# A minibinder against a histidine phosphatase family protein

A histidine, lying in a loop just after an arginine, is the most distinctive residue of this site. The pair is a hallmark of the target's family: it is a histidine phosphatase family protein from Alteromonadaceae. The binder was a helical miniprotein of 66 residues. All structures and effects on binding described here were computed, and none was measured.

Target sequence: MLKTLLTLLLLSLTQPLWAAEYNLYLLRHAEKQDDGSKDPSLTDDGRQQGLRLARLLQHGDIQRIYSTDYRRTRETVAALSELTGIDVQVYDPSDLNTFARALQQRGENAVIVGHSNTTPQLIGILGGEAKAMSESDYGDLYQLQIHQSNVITVHLSL

Starting binder: QDQQQFQQLLEELRRARATAESMEQLVDLVEQNGGEEMVRQIRAISSDAADLVELMLARRRRQRQQ

Folding the sequences together gives this model.
């Protein structure tokens, strides 16, 4: 009896020391065309980046997909939206504090696509860490693993 | 004076060091100076930043209508 209880206790101690309650995945939109349009679409390479995002996250228990209201951001998550069946919700990138509070209050696994100047700011507000993004930086995906007030940042490449 | 501040903010943007406060200051300058040329200069550095400036200006106009 004592050995059986000790064995069960030892098995319970093999659980991970850290387990996220939810994950937020943040990225700048994929490569856009430079065609003079005010609201350009993605390049073929940008569309492939969106496909890689979808393949990476299709089994990630994603509950929400958020985008700003531009072609390049909506197109970046279009394949993920199709594969998961999750509709894309639009957010206002000019009020990141309000959006960050809403994300934290929901506590759901989510993907958030934004812009070179707003995505690093949003990551910081959420308690993560990101390098500054120049206009030529594409393919960085930040996973914030969140448990209560604790945040671990994982930097991925698409 | 405004032009000197604007050039400093463009340099911050060029170096990817612009903050939320830097963006508010850019919006202030564009609003005060009738800034189609200023928006064009911002866009030459970052289309994302120029789009944010235009969005923030639109938000300010909606708030004044209330």
């Amino acid at each position: 009896m004592l050995k059986t209880l000790l064995t069960l206790l030892l098995l319970s101690l093999t659980q991970p020391l850290w387990a996220a309650e939810y994950n937020l995945y943040l990225l700048r939109h994929a490569e856009k065309q430079d065609d003079g349009s005010k609201d350009p679409s993605l390049t073929d390479d940008g569309r492939q980046q969106g496909l890689r995002l979808a393949r990476l996250l299709q089994h990630g228990d994603i509950q929400r997909i958020y985008s700003t209201d531009y072609r390049r951001t909506r197109e970046t998550v279009a394949a993920l939206s199709e594969l998961t069946g999750i509709d894309v919700q639009v957010y206002d990138p000019s009020d990141l504090n309000t959006f960050a509070r809403a994300l934290q209050q929901r506590g759901e696994n989510a993907v958030i696509v934004g812009h070179s100047n707003t995505t690093p700011q949003l990551i910081g507000i959420l308690g993560g860490e990101a390098k500054a993004m120049s206009e030529s930086d594409y393919g960085d995906l930040y996973q914030l693993q969140i448990h209560q007030s604790n945040v671990i940042t994982v930097h991925l490449s698409l | 004076q405004d032009q000197q501040q604007f050039q400093q903010l463009l340099e911050e943007l060029r170096r990817a060091r612009a903050t939320a406060e830097s963006m508010e200051q850019l919006v202030d300058l564009v609003e005060q100076n009738g800034g189609e040329e200023m928006v064009r200069q911002i866009r030459a550095i970052s289309s994302d930043a120029a789009d944010l400036v235009e969005l923030m200006l639109a938000r300010r106009r909606r708030q004044r209508q209330q």

In the starting model, the binder presented mainly its fourth helix. Its D48 formed salt bridges with target R28 and R72 and hydrogen bonds with H29, H115 and S116. Further along, binder D51 met target Y70 and R72, L55 rested against P93, and R59 reached S94 and D95. Each round made one mutation in the current lead, initially this design.

## Round 1: A49K

A49K made the predicted interface far less stable than the starting one. The alanine, in helix 4, had only grazed target N117, and with lysine the model could not place the binder reliably. A long, charged side chain probably had no room so close to the anchored D48.

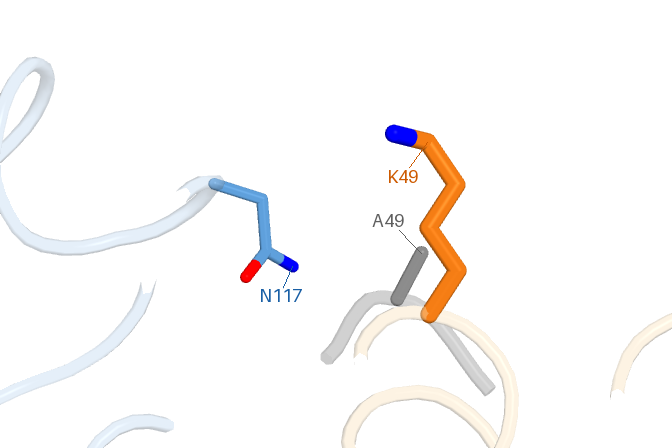
A49K near target N117, overlaid on the earlier pose, with the old side chain gray, the new one orange and target residues blue. Each close-up shows one of several predicted models, with close polar atoms joined by dashes; the discussion ignores those that don't recur across predictions.

## Round 2: L55A

Per the model, L55A moved binding sharply upward, and this variant became the current lead. The leucine in helix 4 had leaned on target P93, whereas alanine only brushed P93 and S94.

The neighboring contacts rearranged. Binder M56 and R59 now lay against target S94, and D48 nestled against S116. Binder L52 lost its contact with S94, and the hydrogen bonds from S47 to target E135 and from R59 to S94 disappeared. I suspect that the smaller side chain let the helix settle more comfortably against the P93 loop.

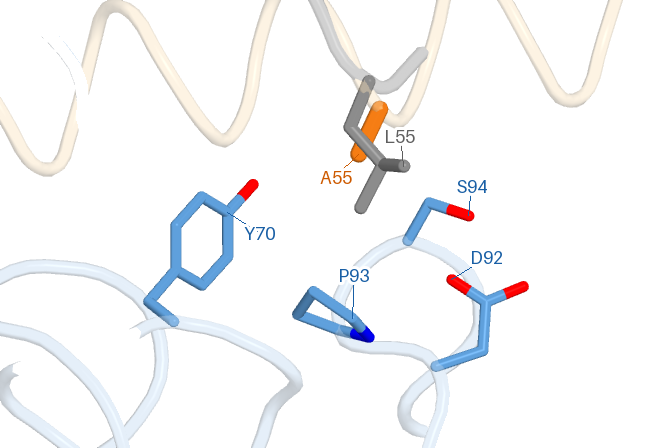
L55A with target Y70, D92, P93 and S94.

## Round 3: A20V

The expected effect of A20V on affinity was strongly detrimental. Binder A20, in helix 2, had made glancing contact with target Q121, and the valine variant gave no trustworthy pose. Valine branches close to the backbone, which may have disturbed the helix or its approach to the target.

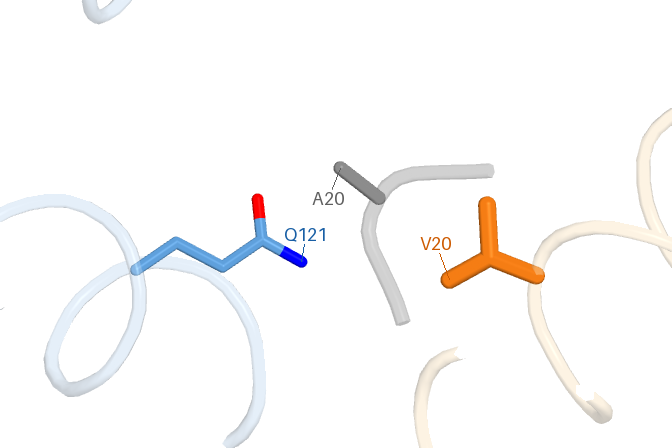
A20V beside target Q121, overlaid on the earlier pose.

## Round 4: A20P

The binder bearing A20P was predicted to stick about as well as the current lead, and the mutation was not carried forward. Proline made fuller contact with target Q121 than alanine had, with no evident benefit. Since proline was tolerated, valine's problem was probably its shape more than its size.

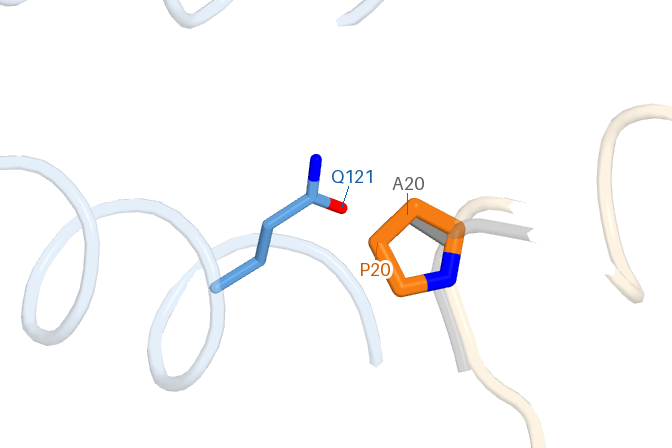
A20P beside target Q121.

## Round 5: D48E

With D48E, the modelled interface was much less stable. The aspartate in helix 4 had engaged target R28, R72, H29, H115 and S116, including the S116 backbone. Glutamate kept the charge, yet no dependable binding mode emerged. Its extra methylene presumably carried the carboxylate beyond the point where these partners converge.

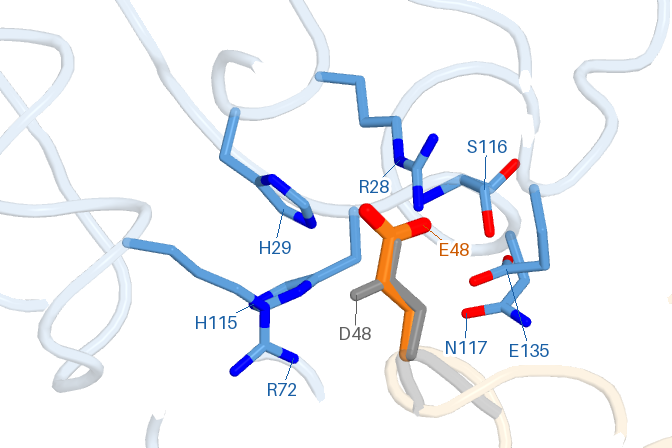
D48E among target R28, H29, R72, H115 and S116, overlaid on the earlier pose.

## Round 6: R43L

Computed binding fell steeply after R43L. Binder R43, in helix 3, had lain against target K38 despite their shared positive charge. Leucine removed that repulsion but made no lasting contact, and binder E54 lost its salt bridge to K38. The long arginine may have helped hold the lysine in position, outweighing the electrostatic cost.

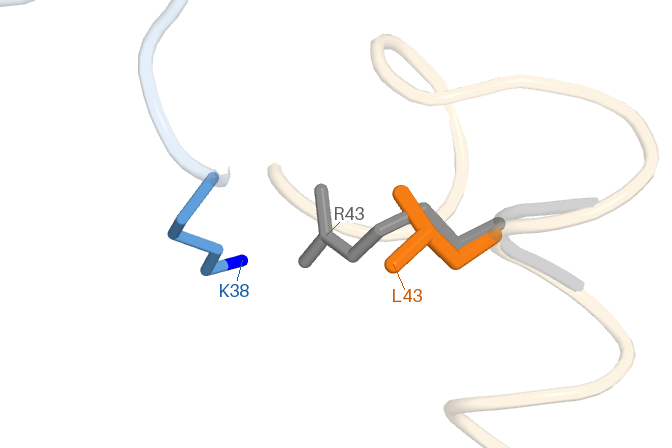
R43L near target K38.

## Round 7: S47Y

For S47Y, the predicted effect on affinity was severely harmful. The serine, at the start of helix 4, had been just within reach of target K32, R72 and E135. With tyrosine, the binder's placement became uncertain. An aromatic ring was likely too bulky for this charged rim of the site.

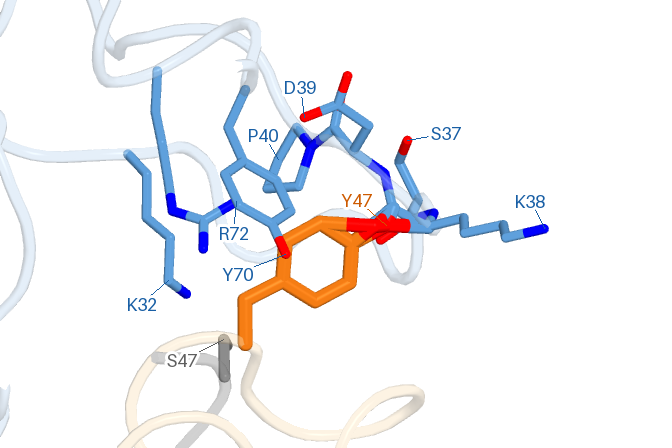
S47Y with target K32, K38, P40, Y70 and R72.

## Round 8: L52F

The L52F binder was expected to hold the target far more weakly than the current lead. Leucine had fitted against target P93 and T118 from helix 4, whereas phenylalanine only skimmed these residues, S94 and N117.

Binder R59 traded its close contact with target S94 and D95, including the D95 salt bridge, for a salt bridge to D92 and a hydrogen bond to S94. Binder S47 regained its hydrogen bond to target E135. The rigid ring apparently fitted less well and shifted the helix, and the new polar contacts did not compensate.

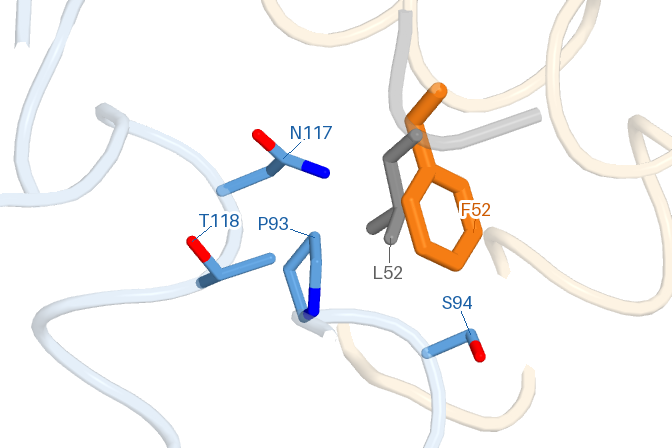
L52F with target P93, S94, N117 and T118.

## Round 9: A55V

A55V left the predicted interface markedly less stable. Alanine had brushed target P93 and S94, and valine made similarly faint contact with Y70, D92 and S94. Elsewhere, binder D48 and R59 loosened against target S116 and S94, respectively, and binder R62 lost a salt bridge to target D92. As with the original leucine, extra bulk here seemed to keep the helix from seating properly.

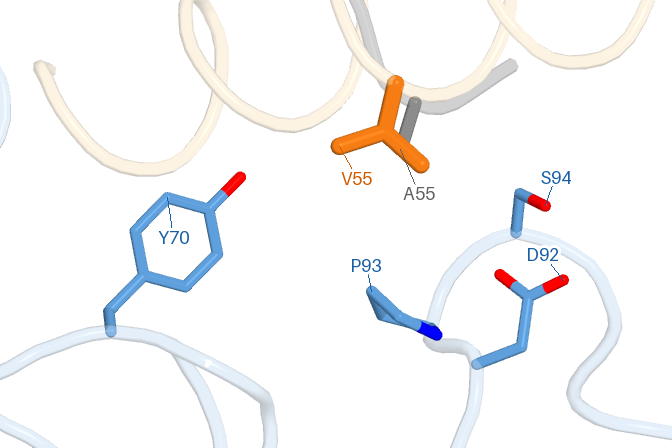
A55V with target Y70, D92, P93 and S94.

## Round 10: D51I

According to the model, D51I sent binding a long way down. This helix 4 aspartate had rested on target Y70 while pairing with R72. Isoleucine kept the Y70 contact and added H115, but could not form the salt bridge. Binder S47 picked up a hydrogen bond to R72, while L52 lost target P93 and E54 lost K38. Added hydrophobic contact appeared a poor substitute for a carboxylate beside the arginine.

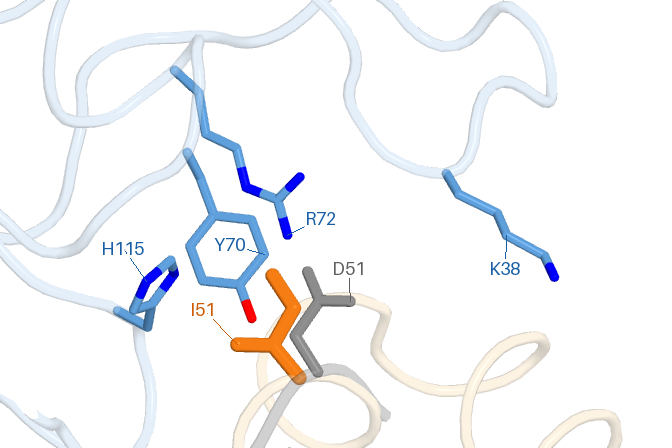
D51I with target K38, Y70, R72 and H115.

## Round 11: T19A

The computed effect of T19A on affinity was very unfavorable. Binder T19, in the loop before helix 2, had scarcely reached target Q121, yet the alanine variant could not be docked with any certainty. So slight a contact does not explain the result. Threonine often caps the start of a helix, so its role may have been within the binder.

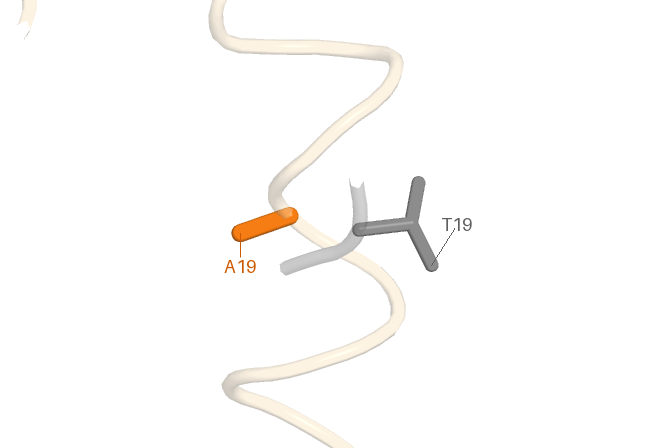
T19A, overlaid on the earlier pose, with no target residue near enough to be drawn.

## Round 12: S46R

Carrying S46R, the binder was predicted to stick much less well than the current lead. The serine, in the loop leading into helix 4, had sat against target E135 and hydrogen-bonded to it. Although arginine could in principle pair with that glutamate, the model found no convincing complex. The spot probably suited a short hydrogen-bond donor and could not accommodate a long one.

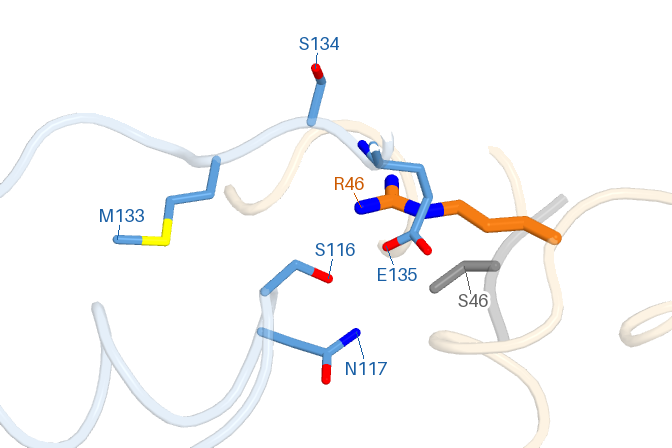
S46R near target S116, N117, M133, S134 and E135, overlaid on the earlier pose.

## Round 13: R59M

After R59M, the interface was predicted to be far less stable. From helix 4, the arginine had lain along target S94 and D95, hydrogen-bonding to the S94 backbone and forming a salt bridge with D95. Methionine offers length without the charge or the donors, and the pose became unreliable. These polar interactions likely secured this end of the helix.

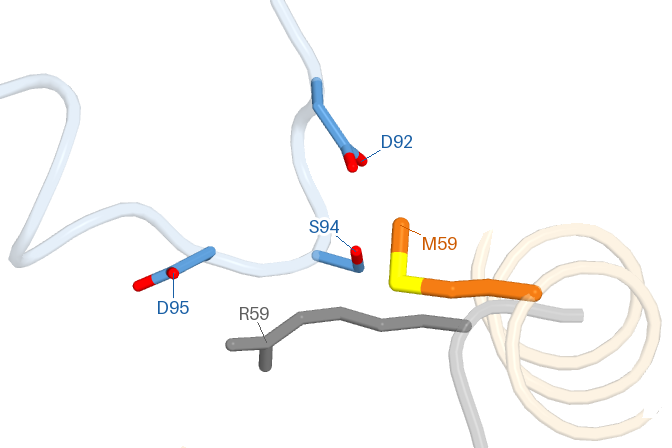
R59M with target D92, S94 and D95.

## Round 14: D48Q

Modelled binding dropped sharply with D48Q. Glutamine is both longer than aspartate and neutral, so it could not reproduce the salt bridges to target R28 and R72. No well-defined pose remained, consistent with a pocket that is particular about reach and perhaps about charge too.

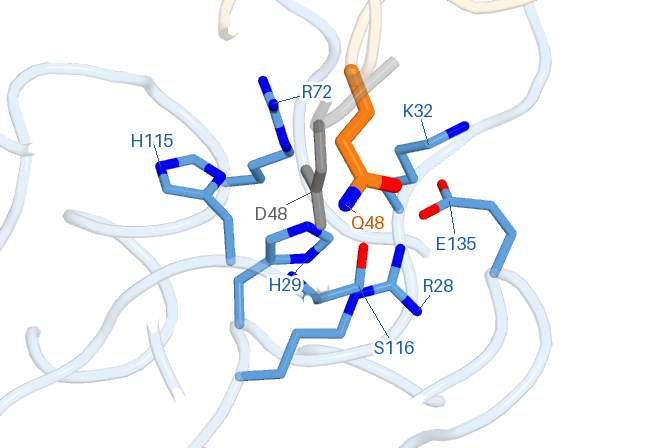
D48Q among target R28, H29, R72, H115 and S116, overlaid on the earlier pose.

## Round 15: A55P

A55P was expected to cost a great deal of affinity. Alanine's light contact with target P93 and S94 gave way to a complex that the model could not settle on. Proline is compact, but in the middle of helix 4 it removes a backbone hydrogen bond and probably kinked the main binding element. Binder position 20, where it was tolerated, lies at the start of a helix, where proline fits more easily.

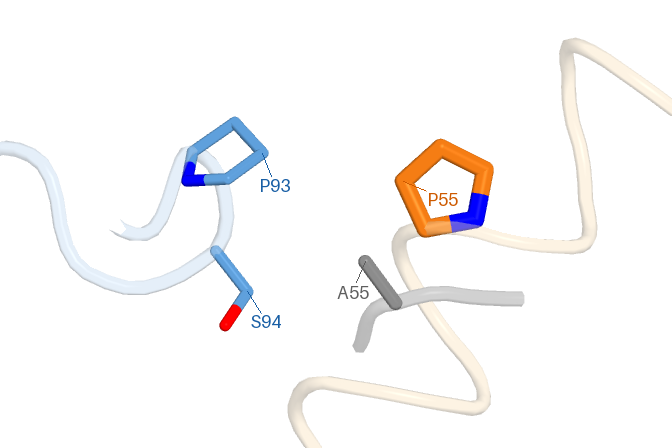
A55P near target P93 and S94, overlaid on the earlier pose.

## Round 16: D51A

The D51A variant was computed to grip the target far less well than the current lead. Alanine removed the carboxylate that had paired with target R72 and much of the side chain that had touched Y70, and no credible pose was found. Both replacements at this position gave up the charge, which suggests that the salt bridge mattered.

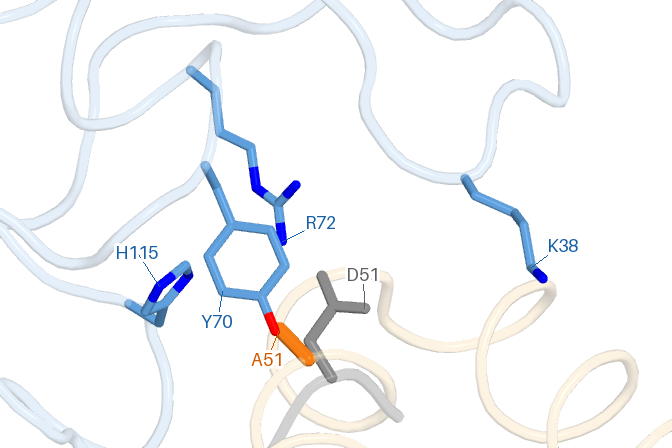
D51A with target K38, Y70, R72 and H115.

## Round 17: D48N

The predicted interface after D48N was also much less stable. The binder adopted a different pose, in which asparagine had left the pocket of target R28, H29 and R72. It instead hydrogen-bonded to the backbone of target D92 and D95 and lay against D92, T98 and F99. Asparagine is nearly the same size as aspartate, so this result, together with D48E, argued that the pocket needed both the charge and the short reach.

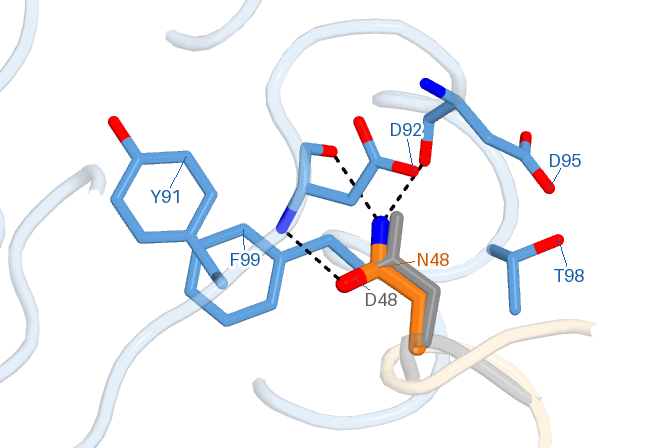
D48N with target Y91, D92, D95, T98 and F99, the old binder overlaid on the new pose.

## Round 18: L52W

In the model, L52W pushed binding far downward. Leucine had fitted between target P93 and T118, and with tryptophan the binder had no reliable position. Taken with phenylalanine, this suggested a space suited to a moderate aliphatic side chain and too tight for an aromatic one.

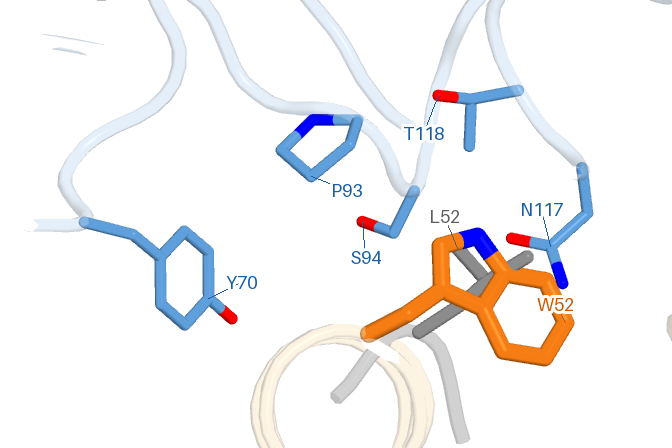
L52W with target Y70, P93, S94, N117 and T118, overlaid on the earlier pose.

## Round 19: S47D

The predicted effect of S47D on affinity was beneficial, and this variant became the current lead. Where serine had only grazed target K32, R72 and E135, aspartate lay against K32 and formed a salt bridge with it. It also came near the negative charge of target D34, and binder D48 sat less snugly against S116. The new ion pair apparently outweighed both costs, using a side chain much smaller than the tyrosine tried earlier.

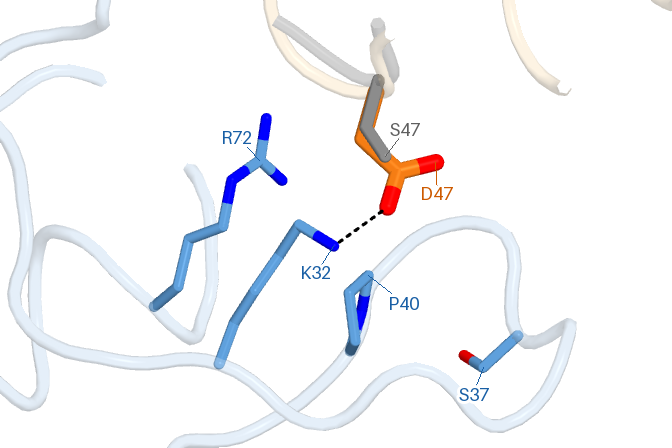
S47D with target K32, S37, P40 and R72.

## The final design

The best design of the run was S47D/L55A. It had a confidently modelled interface and was predicted to bind far better than the starting design.

Final binder: QDQQQFQQLLEELRRARATAESMEQLVDLVEQNGGEEMVRQIRAISDDAADLVEAMLARRRRQRQQ

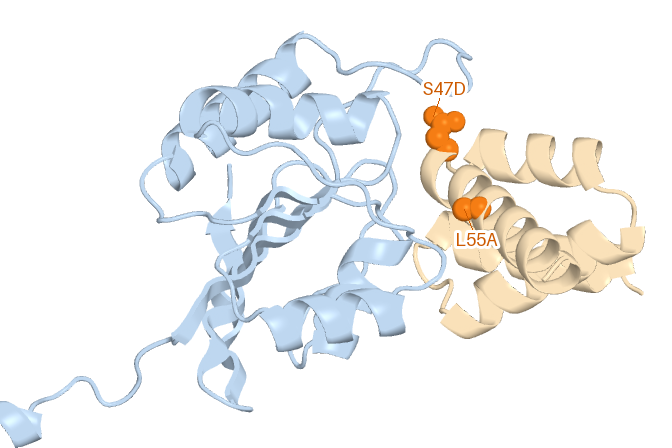
The whole final complex, with the target pale blue, the binder pale orange and the side chains that differ from the start as orange spheres.

## What this target wants from a binder

Above all, the predictions favor short acidic side chains facing the target's basic pocket. Binder position 48 called for aspartate to engage target R28, H29, R72, H115 and S116, and neither a longer acid nor an amide could stand in. Aspartate was also preferred at 51, beside target Y70 and R72, and at 47, beside K32.

Along the target's P93 loop, the predictions favor a close fit on an unbroken helix: leucine at binder position 52, alanine at 55, and arginine at 59 to reach target D95. Binder M56 against target S94, and the salt bridges from E54 to K38 and from R62 to D92, completed this face but were never mutated.

At the edges, the predictions favor keeping binder S46 against target E135, R43 against K38, and T19 before helix 2, with alanine or proline at 20. They argue against aromatic rings at 47 and 52, long basic side chains at 46 and 49, valine at 20, and added bulk or proline at 55.